The target was a GntR family transcriptional regulator from Bacillota.

Target sequence: MQFDSSIPIYLQVSEAIKQDIVAGRRLSGDKLPSGRELALLYRINPNTAARVYQVLESEGVCISRRGLGTFVREDGDLAERIRREMAEENIDRFVSSMREMGFGKEEILVMVQEAL

Starting nanobody (VHH), numbered sequentially along the chain: QVQLVESGGGLVQAGGSLRLSCAASGFTFSRPVMAWFRRAPGKEREFVAAISRDGDRPFYTDSVKGRFTISRDHAKNTVSLQMNSLRPEDTAVYYCAARRGSSLYPKSLAYWGQGTRVTVSA

Predicted complex (target, then binder):
């Protein structure tokens, strides 16, 4: 994985894991790599790997089970929730950009309709 | 209409402190993820700090960890960045940013302020 130097590595790895969940490559309830295994997999140091899981826990994506490891949260709607949040952010960015250019609601709606 | 307005920038000597504030308004949702970015002369805008939507958990880029503190006042929809032990390398325009949802990933942020300049002299 190539890293963007303007973004902390642990945020980029966290995003990659969420993309795996949305794509179905990691499922609800799956055991995630240990911090050491994650460090090897992404070629990052162990402290960075620990931060990845702290981010994912704060986002409601994973849970640590003492003595057992870290798991994708057991929530049948998790992948759908992540996908919807990603879509909502894309729409928010689009609408924000269009409004900055001076387009109103009706103009934006027509333009989106024409693009579908 | 979402607006983010930064304040608190200025000129400070190395070793000094500044406190940045960002006032947020116009959101249709009650709990944005909020973040600070900066752009030094001739460089790309880079992530500085973020505060999570739930639990107000802070996350920092390595170069500021231990020196900068992000905090939030939910009632006023403001986020602050307390910057201590400032260095000349911290000289930049600082931008406030926000998004709905829970993601802390910086490239997904939808709302941006116009920035406040911080200059740290040797």
């Amino acid at each position: 994985m190539q890293f963007d130097s303007s973004i902390p590595i642990y945020l980029q790895v966290s995003e990659a894991i969420k993309q795996d969940i949305v794509a179905g490559r990691r499922l609800s309830g799956d055991k995630l790599p240990s911090g050491r295994e994650l460090a090897l997999l992404y070629r990052i140091n162990p402290n960075t790997a620990a931060r990845v899981y702290q981010v994912l826990e704060s986002e409601g994506v994973c849970i640590s089970r003492r003595g057992l490891g870290t798991f994708v949260r057991e929530d049948g709607d998790l992948a759908e929730r992540i996908r919807r949040e990603m879509a909502e952010e894309n729409i928010d960015r689009f609408v924000s950009s269009m409004r900055e250019m001076g387009f109103g609601k009706e103009e934006i709606l027509v333009m989106v309709q024409e693009a579908l | 209409q979402v607006q983010l307005v930064e304040s608190g920038g200025g000129l400070v000597q190395a070793g000094g402190s500044l406190r940045l504030s960002c006032a947020a308004s116009g959101f249709t949702f009650s709990r944005p993820v909020m973040a600070w970015f900066r752009r030094a002369p001739g460089k790309e805008r880079e992530f500085v700090a973020a505060i999570s939507r739930d639990g107000d958990r802070p996350f920092y880029t390595d170069s500021v960890k231990g020196r900068f503190t992000i905090s939030r006042d939910h009632a006023k929809n403001t986020v602050s960045l307390q910057m201590n032990s400032l260095r000349p390398e911290d000289t930049a325009v600082y931008y406030c940013a926000a998004r709905r949802g829970s993601s802390l990933y910086p490239k997904s942020l939808a709302y941006w302020g116009q920035g406040t300049r911080v200059t740290v002299s040797a």

All structures and effects on binding were computed predictions rather than measurements.

## Step 1: Ser102 to Tyr

Changing binder Ser102 to Tyr in CDR3 moved predicted binding sharply downward. The serine had rested against target Glu59 and hydrogen-bonded to target Glu85 through backbone and side chain. The variant could not be placed reliably, but a bulky ring probably did not suit this close polar contact.

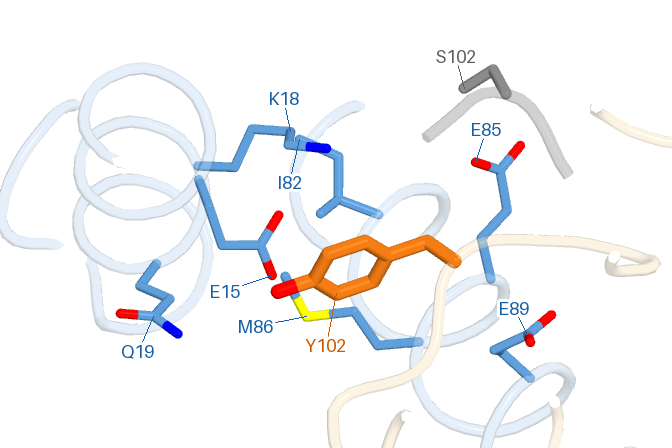
Ser102 to Tyr overlaid on the earlier pose, with the old side chain gray, the new one orange and target residues, including Lys18, Glu85 and Glu89, blue. The close-ups each come from a single predicted structure, whose polar contacts are dashed; the description keeps to bonds found in a majority of the models.

## Step 2: Ala110 to His

With Ala110 to His in CDR3, predicted binding deteriorated. Alanine had fitted against target Asp92 and Arg93, whereas histidine touched only Asp92, and neighbouring binder Tyr111 lost its own contact with that aspartate. The larger side chain may have pushed the end of the loop away from the target helix.

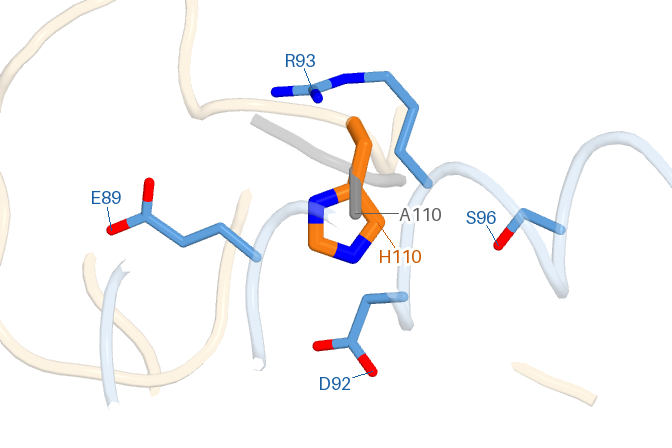
Ala110 to His, with target Glu89, Asp92, Arg93 and Ser96.

## Step 3: Arg100 to Ser and Ser108 to Leu

Together, Arg100 to Ser and Ser108 to Leu in CDR3 appeared to hurt modelled binding severely. Arg100 had contacted target Glu88 and formed a salt bridge with target Asp92, while Ser108 had made a backbone hydrogen bond to target Arg93. No dependable pose emerged, and the effects of the two changes could not be separated.

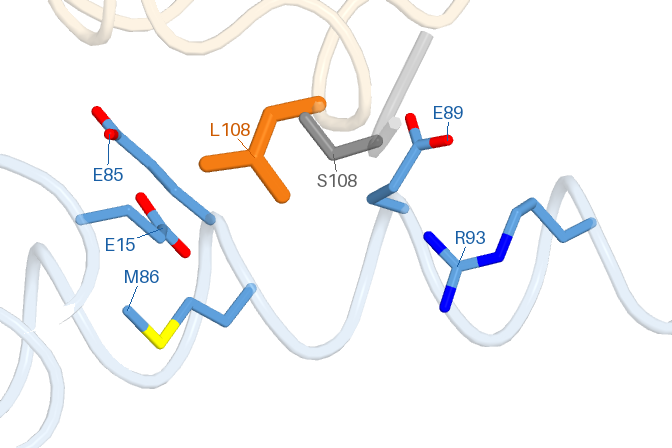
Ser108 to Leu, with target Glu15, Glu89 and Arg93.

## Step 4: Phe59 to Leu and Arg100 to Gln

Compared with the working design, the variant carrying Phe59 to Leu in CDR2 and Arg100 to Gln in CDR3 was predicted to bind far more weakly. Phe59 had nestled against target Tyr10, Gln54, Val55 and Ser58. Leucine lacks its flat ring, and glutamine lacks the charge that paired with target Asp92. Either loss could have mattered, and the new contacts were too uncertain to interpret.

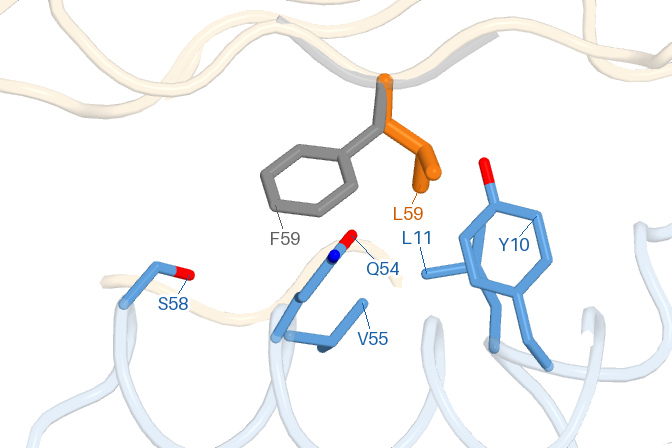
Phe59 to Leu overlaid on the earlier pose, with target Tyr10, Gln54, Val55 and Ser58.

## Step 5: Phe59 to Met

With Phe59 to Met alone, the predicted grip on the target was much looser, and the complex had no reliable arrangement. Methionine is hydrophobic but flexible, so the patch around target Tyr10 and Val55 seemed to need the broad, rigid shape of the ring as well as its nonpolar character.

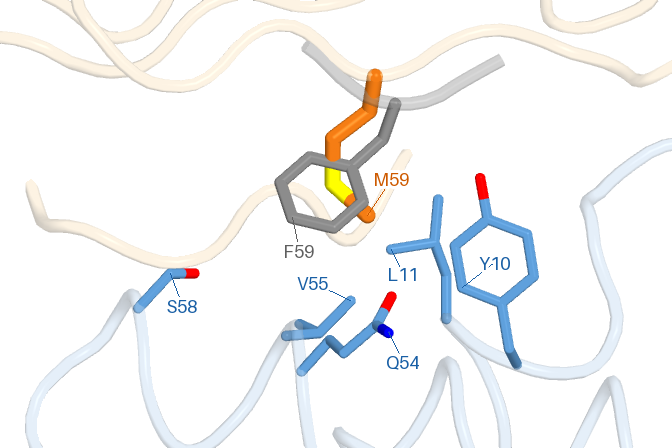
Phe59 to Met, with target Tyr10, Leu11 and Val55.

## Step 6: Arg99 to Lys

Changing Arg99 to Lys in CDR3 moved predicted binding upward. Lysine kept both the packing and the salt bridge with target Glu89, and adjacent binder Arg100 gained packing against target Asp92. A slimmer positive side chain may have let the loop settle better on this acidic helix. The variant became the working design.

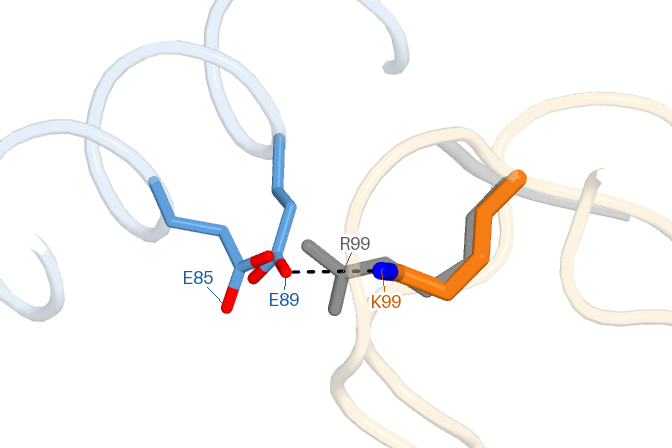
Arg99 to Lys, with target Glu85 and Glu89.

## Step 7: Arg57 to His and Ser108 to Tyr

With Arg57 to His in CDR2 and Ser108 to Tyr in CDR3, computed binding deteriorated. Histidine preserved the arginine's contact with target Ser58. Ser108 lay against target Glu89 in the working design, and tyrosine also reached target Glu15, while binder Tyr105 gained contacts with target Ile7 and Leu11.

However, binder Lys107 lost its salt bridge to target Asp4, and binder Glu46 and Ser102 stopped packing against target Ser6 and Glu59, respectively. These losses may have outweighed the added packing.

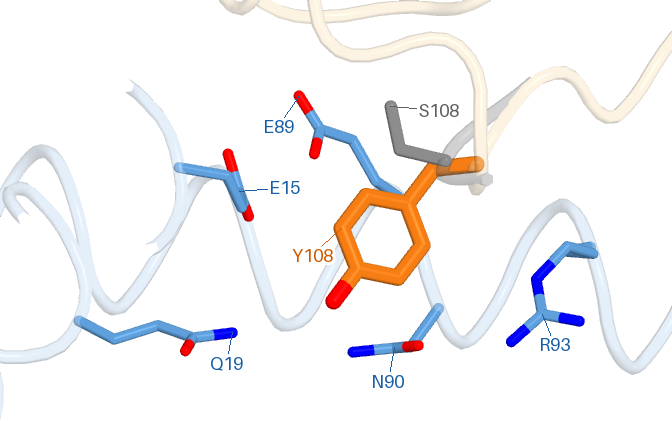
Ser108 to Tyr, with target Glu15, Glu89 and Arg93.

## Step 8: Arg100 to Ser

On its own, Arg100 to Ser appeared to hurt predicted binding. Arginine had lain along target Glu88 and Asp92 and formed a salt bridge with the latter. Serine offered only a hydrogen bond to that aspartate, apparently a poor substitute for a long, positive side chain on an acidic surface.

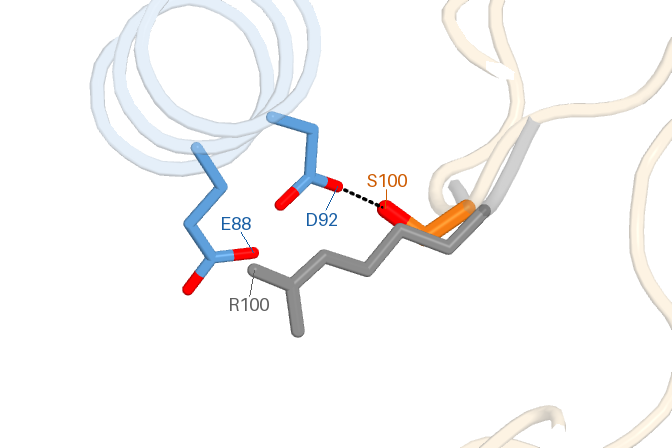
Arg100 to Ser, with target Glu88 and Asp92.

## Step 9: Ser108 to Ile

Against the working design, the Ser108 to Ile variant was expected to bind more weakly. Both side chains touched target Glu89, and binder Lys107 even gained packing against target Asp4. The contacts did not explain the decline, although a branched hydrophobic group may be ill suited to such charged surroundings.

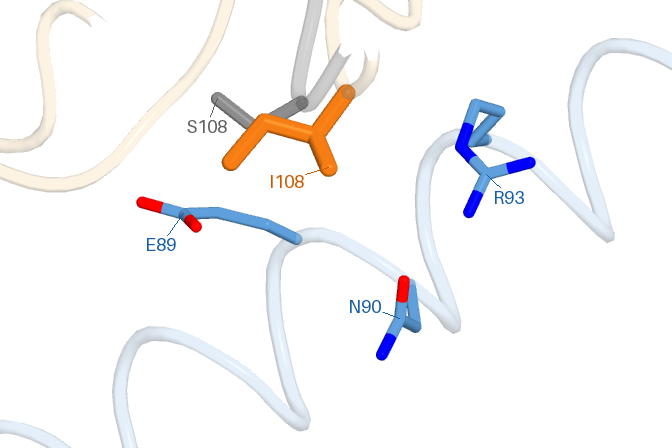
Ser108 to Ile, with target Glu89, Asn90 and Arg93.

## Step 10: Lys107 to His

After Lys107 to His in CDR3, the modelled grip was far looser. Histidine kept the contact with target Ile7 and the backbone hydrogen bond to target Arg93, but lost the salt bridge to target Asp4. Neither an added hydrogen bond to that arginine nor new packing of binder Tyr105 on target Ile7 compensated. Histidine is shorter and mostly neutral, which pointed to the missing charge pair as the cause.

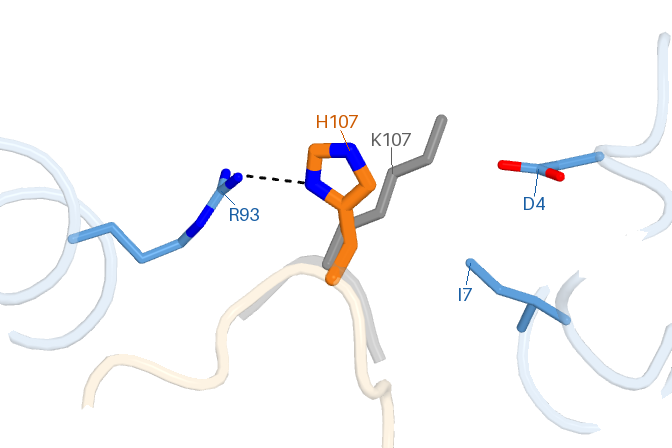
Lys107 to His, with target Asp4, Ile7 and Arg93.

## Step 11: Arg57 to His

Arg57 to His alone shifted predicted binding downward. The contact with target Ser58 persisted, but Glu46 in the binder framework lost its packing against target Ser6, as in step 7. This suggested a small shift in how the nanobody sat, and indicated that histidine could have contributed to that earlier decline.

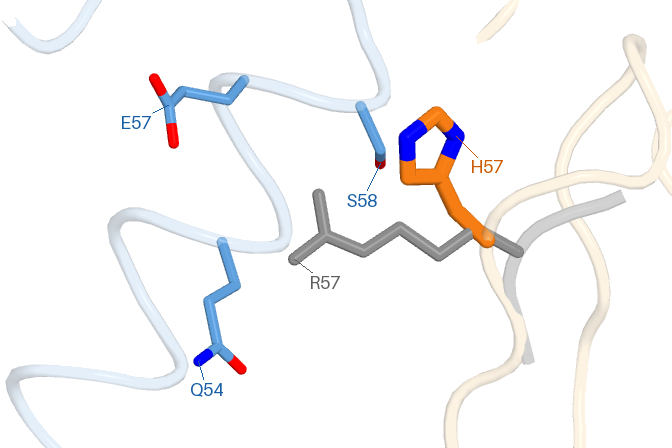
Arg57 to His, with target Gln54, Glu57 and Ser58.

## Step 12: Phe59 to Ser

With Phe59 to Ser, predicted binding deteriorated greatly. A hydrogen bond to target Tyr10 replaced the ring's packing across target Tyr10, Gln54, Val55 and Ser58. Binder Glu46, Ser102 and Leu104 also lost their respective contacts with target Ser6, Glu59 and Val55. The ring therefore seemed to steady the interface well beyond its own site.

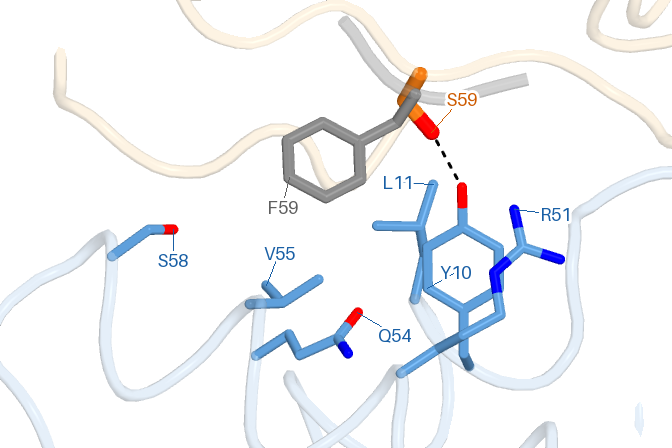
Phe59 to Ser, with target Tyr10, Gln54, Val55 and Ser58.

## Step 13: Tyr105 to Ala and Ser108 to Thr

The CDR3 pair Tyr105 to Ala and Ser108 to Thr appeared to hurt computed binding severely. Tyrosine had covered target Gln12 and Glu15, whereas alanine reached only the glutamate. Threonine retained the serine's contact with target Glu89. Elsewhere, binder Ser103 gained a hydrogen bond to target Glu15, and binder Arg100 lost packing against target Asp92. Removal of the ring was a plausible cause, but neither change was isolated.

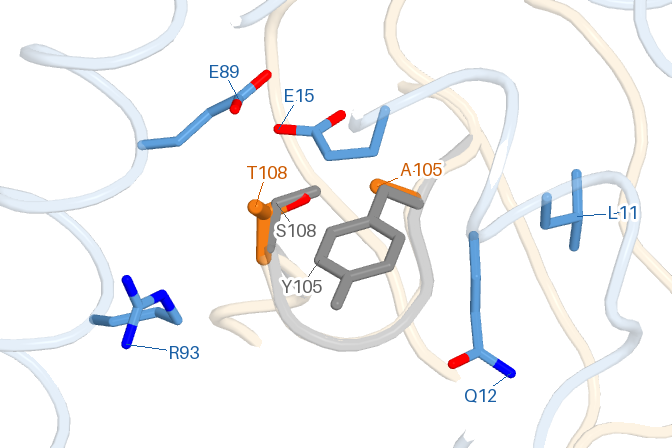
Tyr105 to Ala and Ser108 to Thr, with target Gln12, Glu15 and Glu89.

## Step 14: Ser103 to Thr

Relative to the working design, the Ser103 to Thr variant was predicted to bind far more weakly. This CDR3 residue kept its hydrogen bond to target Lys18 and added another to target Glu59, so the contacts left the result unexplained. The extra methyl group might have strained the loop.

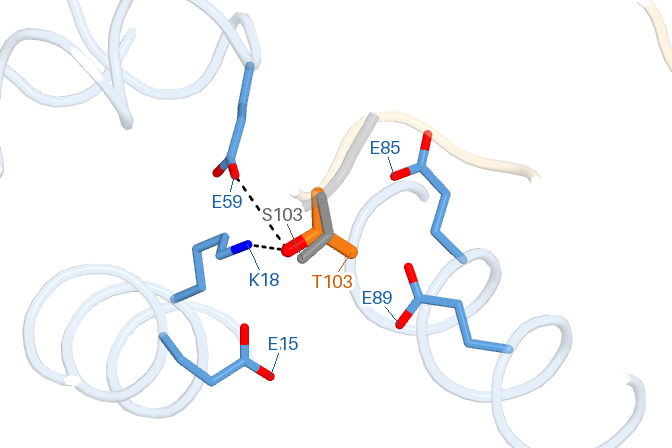
Ser103 to Thr, with target Glu15, Lys18 and Glu59.

## Step 15: Tyr105 to Arg

The Tyr105 to Arg variant's predicted grip was much looser than before. Tyrosine had lain against target Gln12 and Glu15, and arginine could in principle have paired with the glutamate, yet no trustworthy pose was obtained. Complementary charge seemed unable to replace an aromatic ring here.

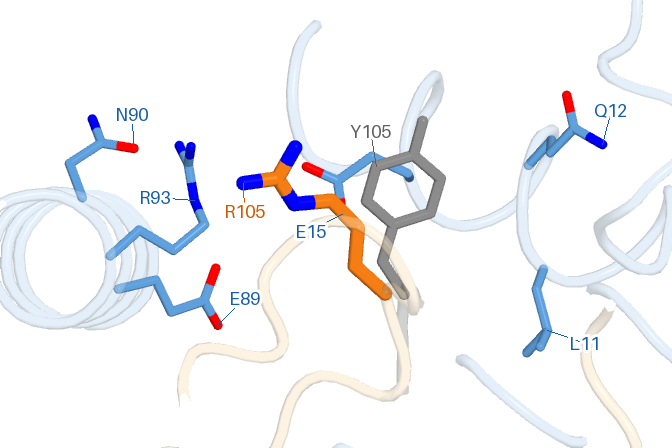
Tyr105 to Arg, with target Leu11, Gln12, Glu15 and Arg93.

## Step 16: Tyr105 to Phe

Changing Tyr105 to Phe left predicted binding about level. Phenylalanine made the same contacts with target Gln12 and Glu15. Alongside the alanine and arginine variants, this suggested that the ring mattered and the hydroxyl was dispensable. The working design retained tyrosine.

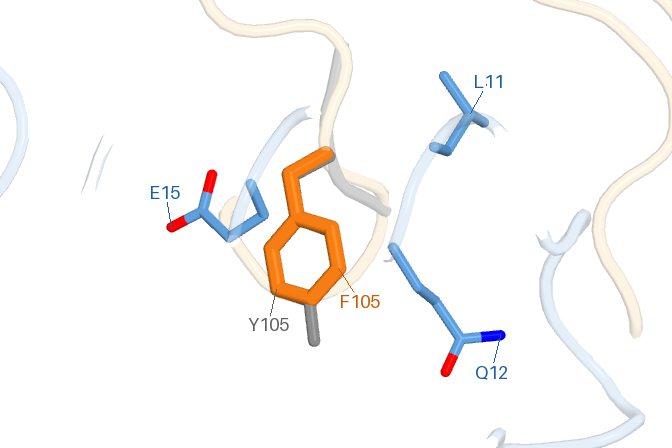
Tyr105 to Phe, with target Leu11, Gln12 and Glu15.

## Step 17: Arg57 to Ile and Leu109 to Ile

With Arg57 to Ile in CDR2 and Leu109 to Ile in CDR3, predicted binding improved. Binder position 57 still rested against target Ser58, and position 109 only grazed target Arg93 before and after. The contacts thus offered no explanation, and neither change could be credited alone. Both were carried into the working design.

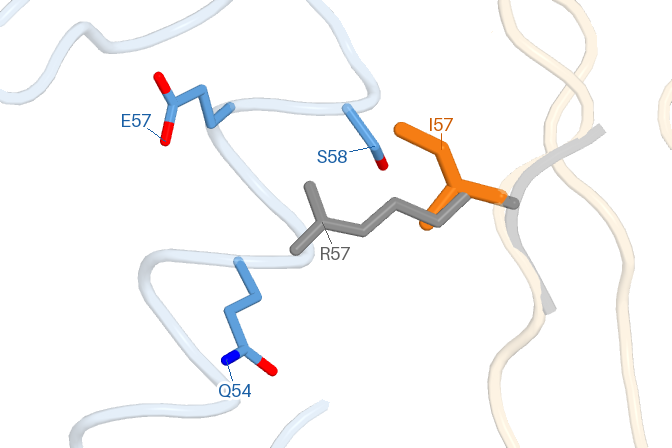
Arg57 to Ile, with target Gln54, Glu57 and Ser58.

## Step 18: Lys107 to Leu

Lys107 to Leu appeared to hurt modelled binding severely. Leucine preserved the packing against target Ile7 but could not form the salt bridge to target Asp4. As with histidine, the result implied that this position needed a positive charge in addition to nonpolar contact.

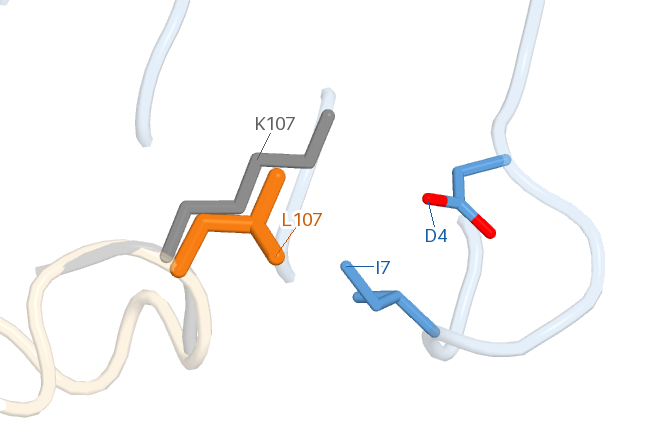
Lys107 to Leu, with target Asp4 and Ile7.

## Final design and target preferences

The best design carried Arg57 to Ile, Arg99 to Lys and Leu109 to Ile. It was predicted to bind far better than the starting nanobody, with a confidently modelled interface.

Final sequence: QVQLVESGGGLVQAGGSLRLSCAASGFTFSRPVMAWFRRAPGKEREFVAAISRDGDIPFYTDSVKGRFTISRDHAKNTVSLQMNSLRPEDTAVYYCAAKRGSSLYPKSIAYWGQGTRVTVSA

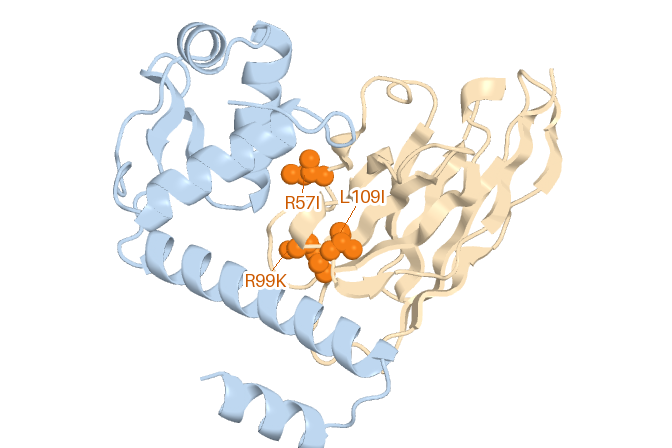
The whole final complex, with the target pale blue, the binder pale orange and side chains that differ from the start as orange spheres.

The predictions favored aromatic rings against the target's helices: phenylalanine at binder position 59, facing target Tyr10 and Val55, and tyrosine or phenylalanine at 105, facing target Gln12 and Glu15. They also favored long, positive side chains opposite acidic residues, with binder Lys99, Arg100 and Lys107 pairing with target Glu89, Asp92 and Asp4, respectively. Lysine was preferred to arginine at 99, while the isoleucines at 57 and 109 were supported only as a pair.

Other parts of the modelled interface were never varied. In the framework, binder Phe47 engaged target Ser6, Pro8 and Leu11, and binder Asp62 formed a salt bridge with target Arg51. In CDR3, Leu104 met target Val55, and Pro106 met target Ile7 and Leu11.

Small side chains were favored at binder positions 102, 103, 108 and 110, where every variant with a larger residue fared worse, even with threonine in place of Ser103. The predictions argued against adding bulk there, placing histidine at 57, removing the rings at 59 and 105, or trading the salt bridges at 100 and 107 for neutral contacts.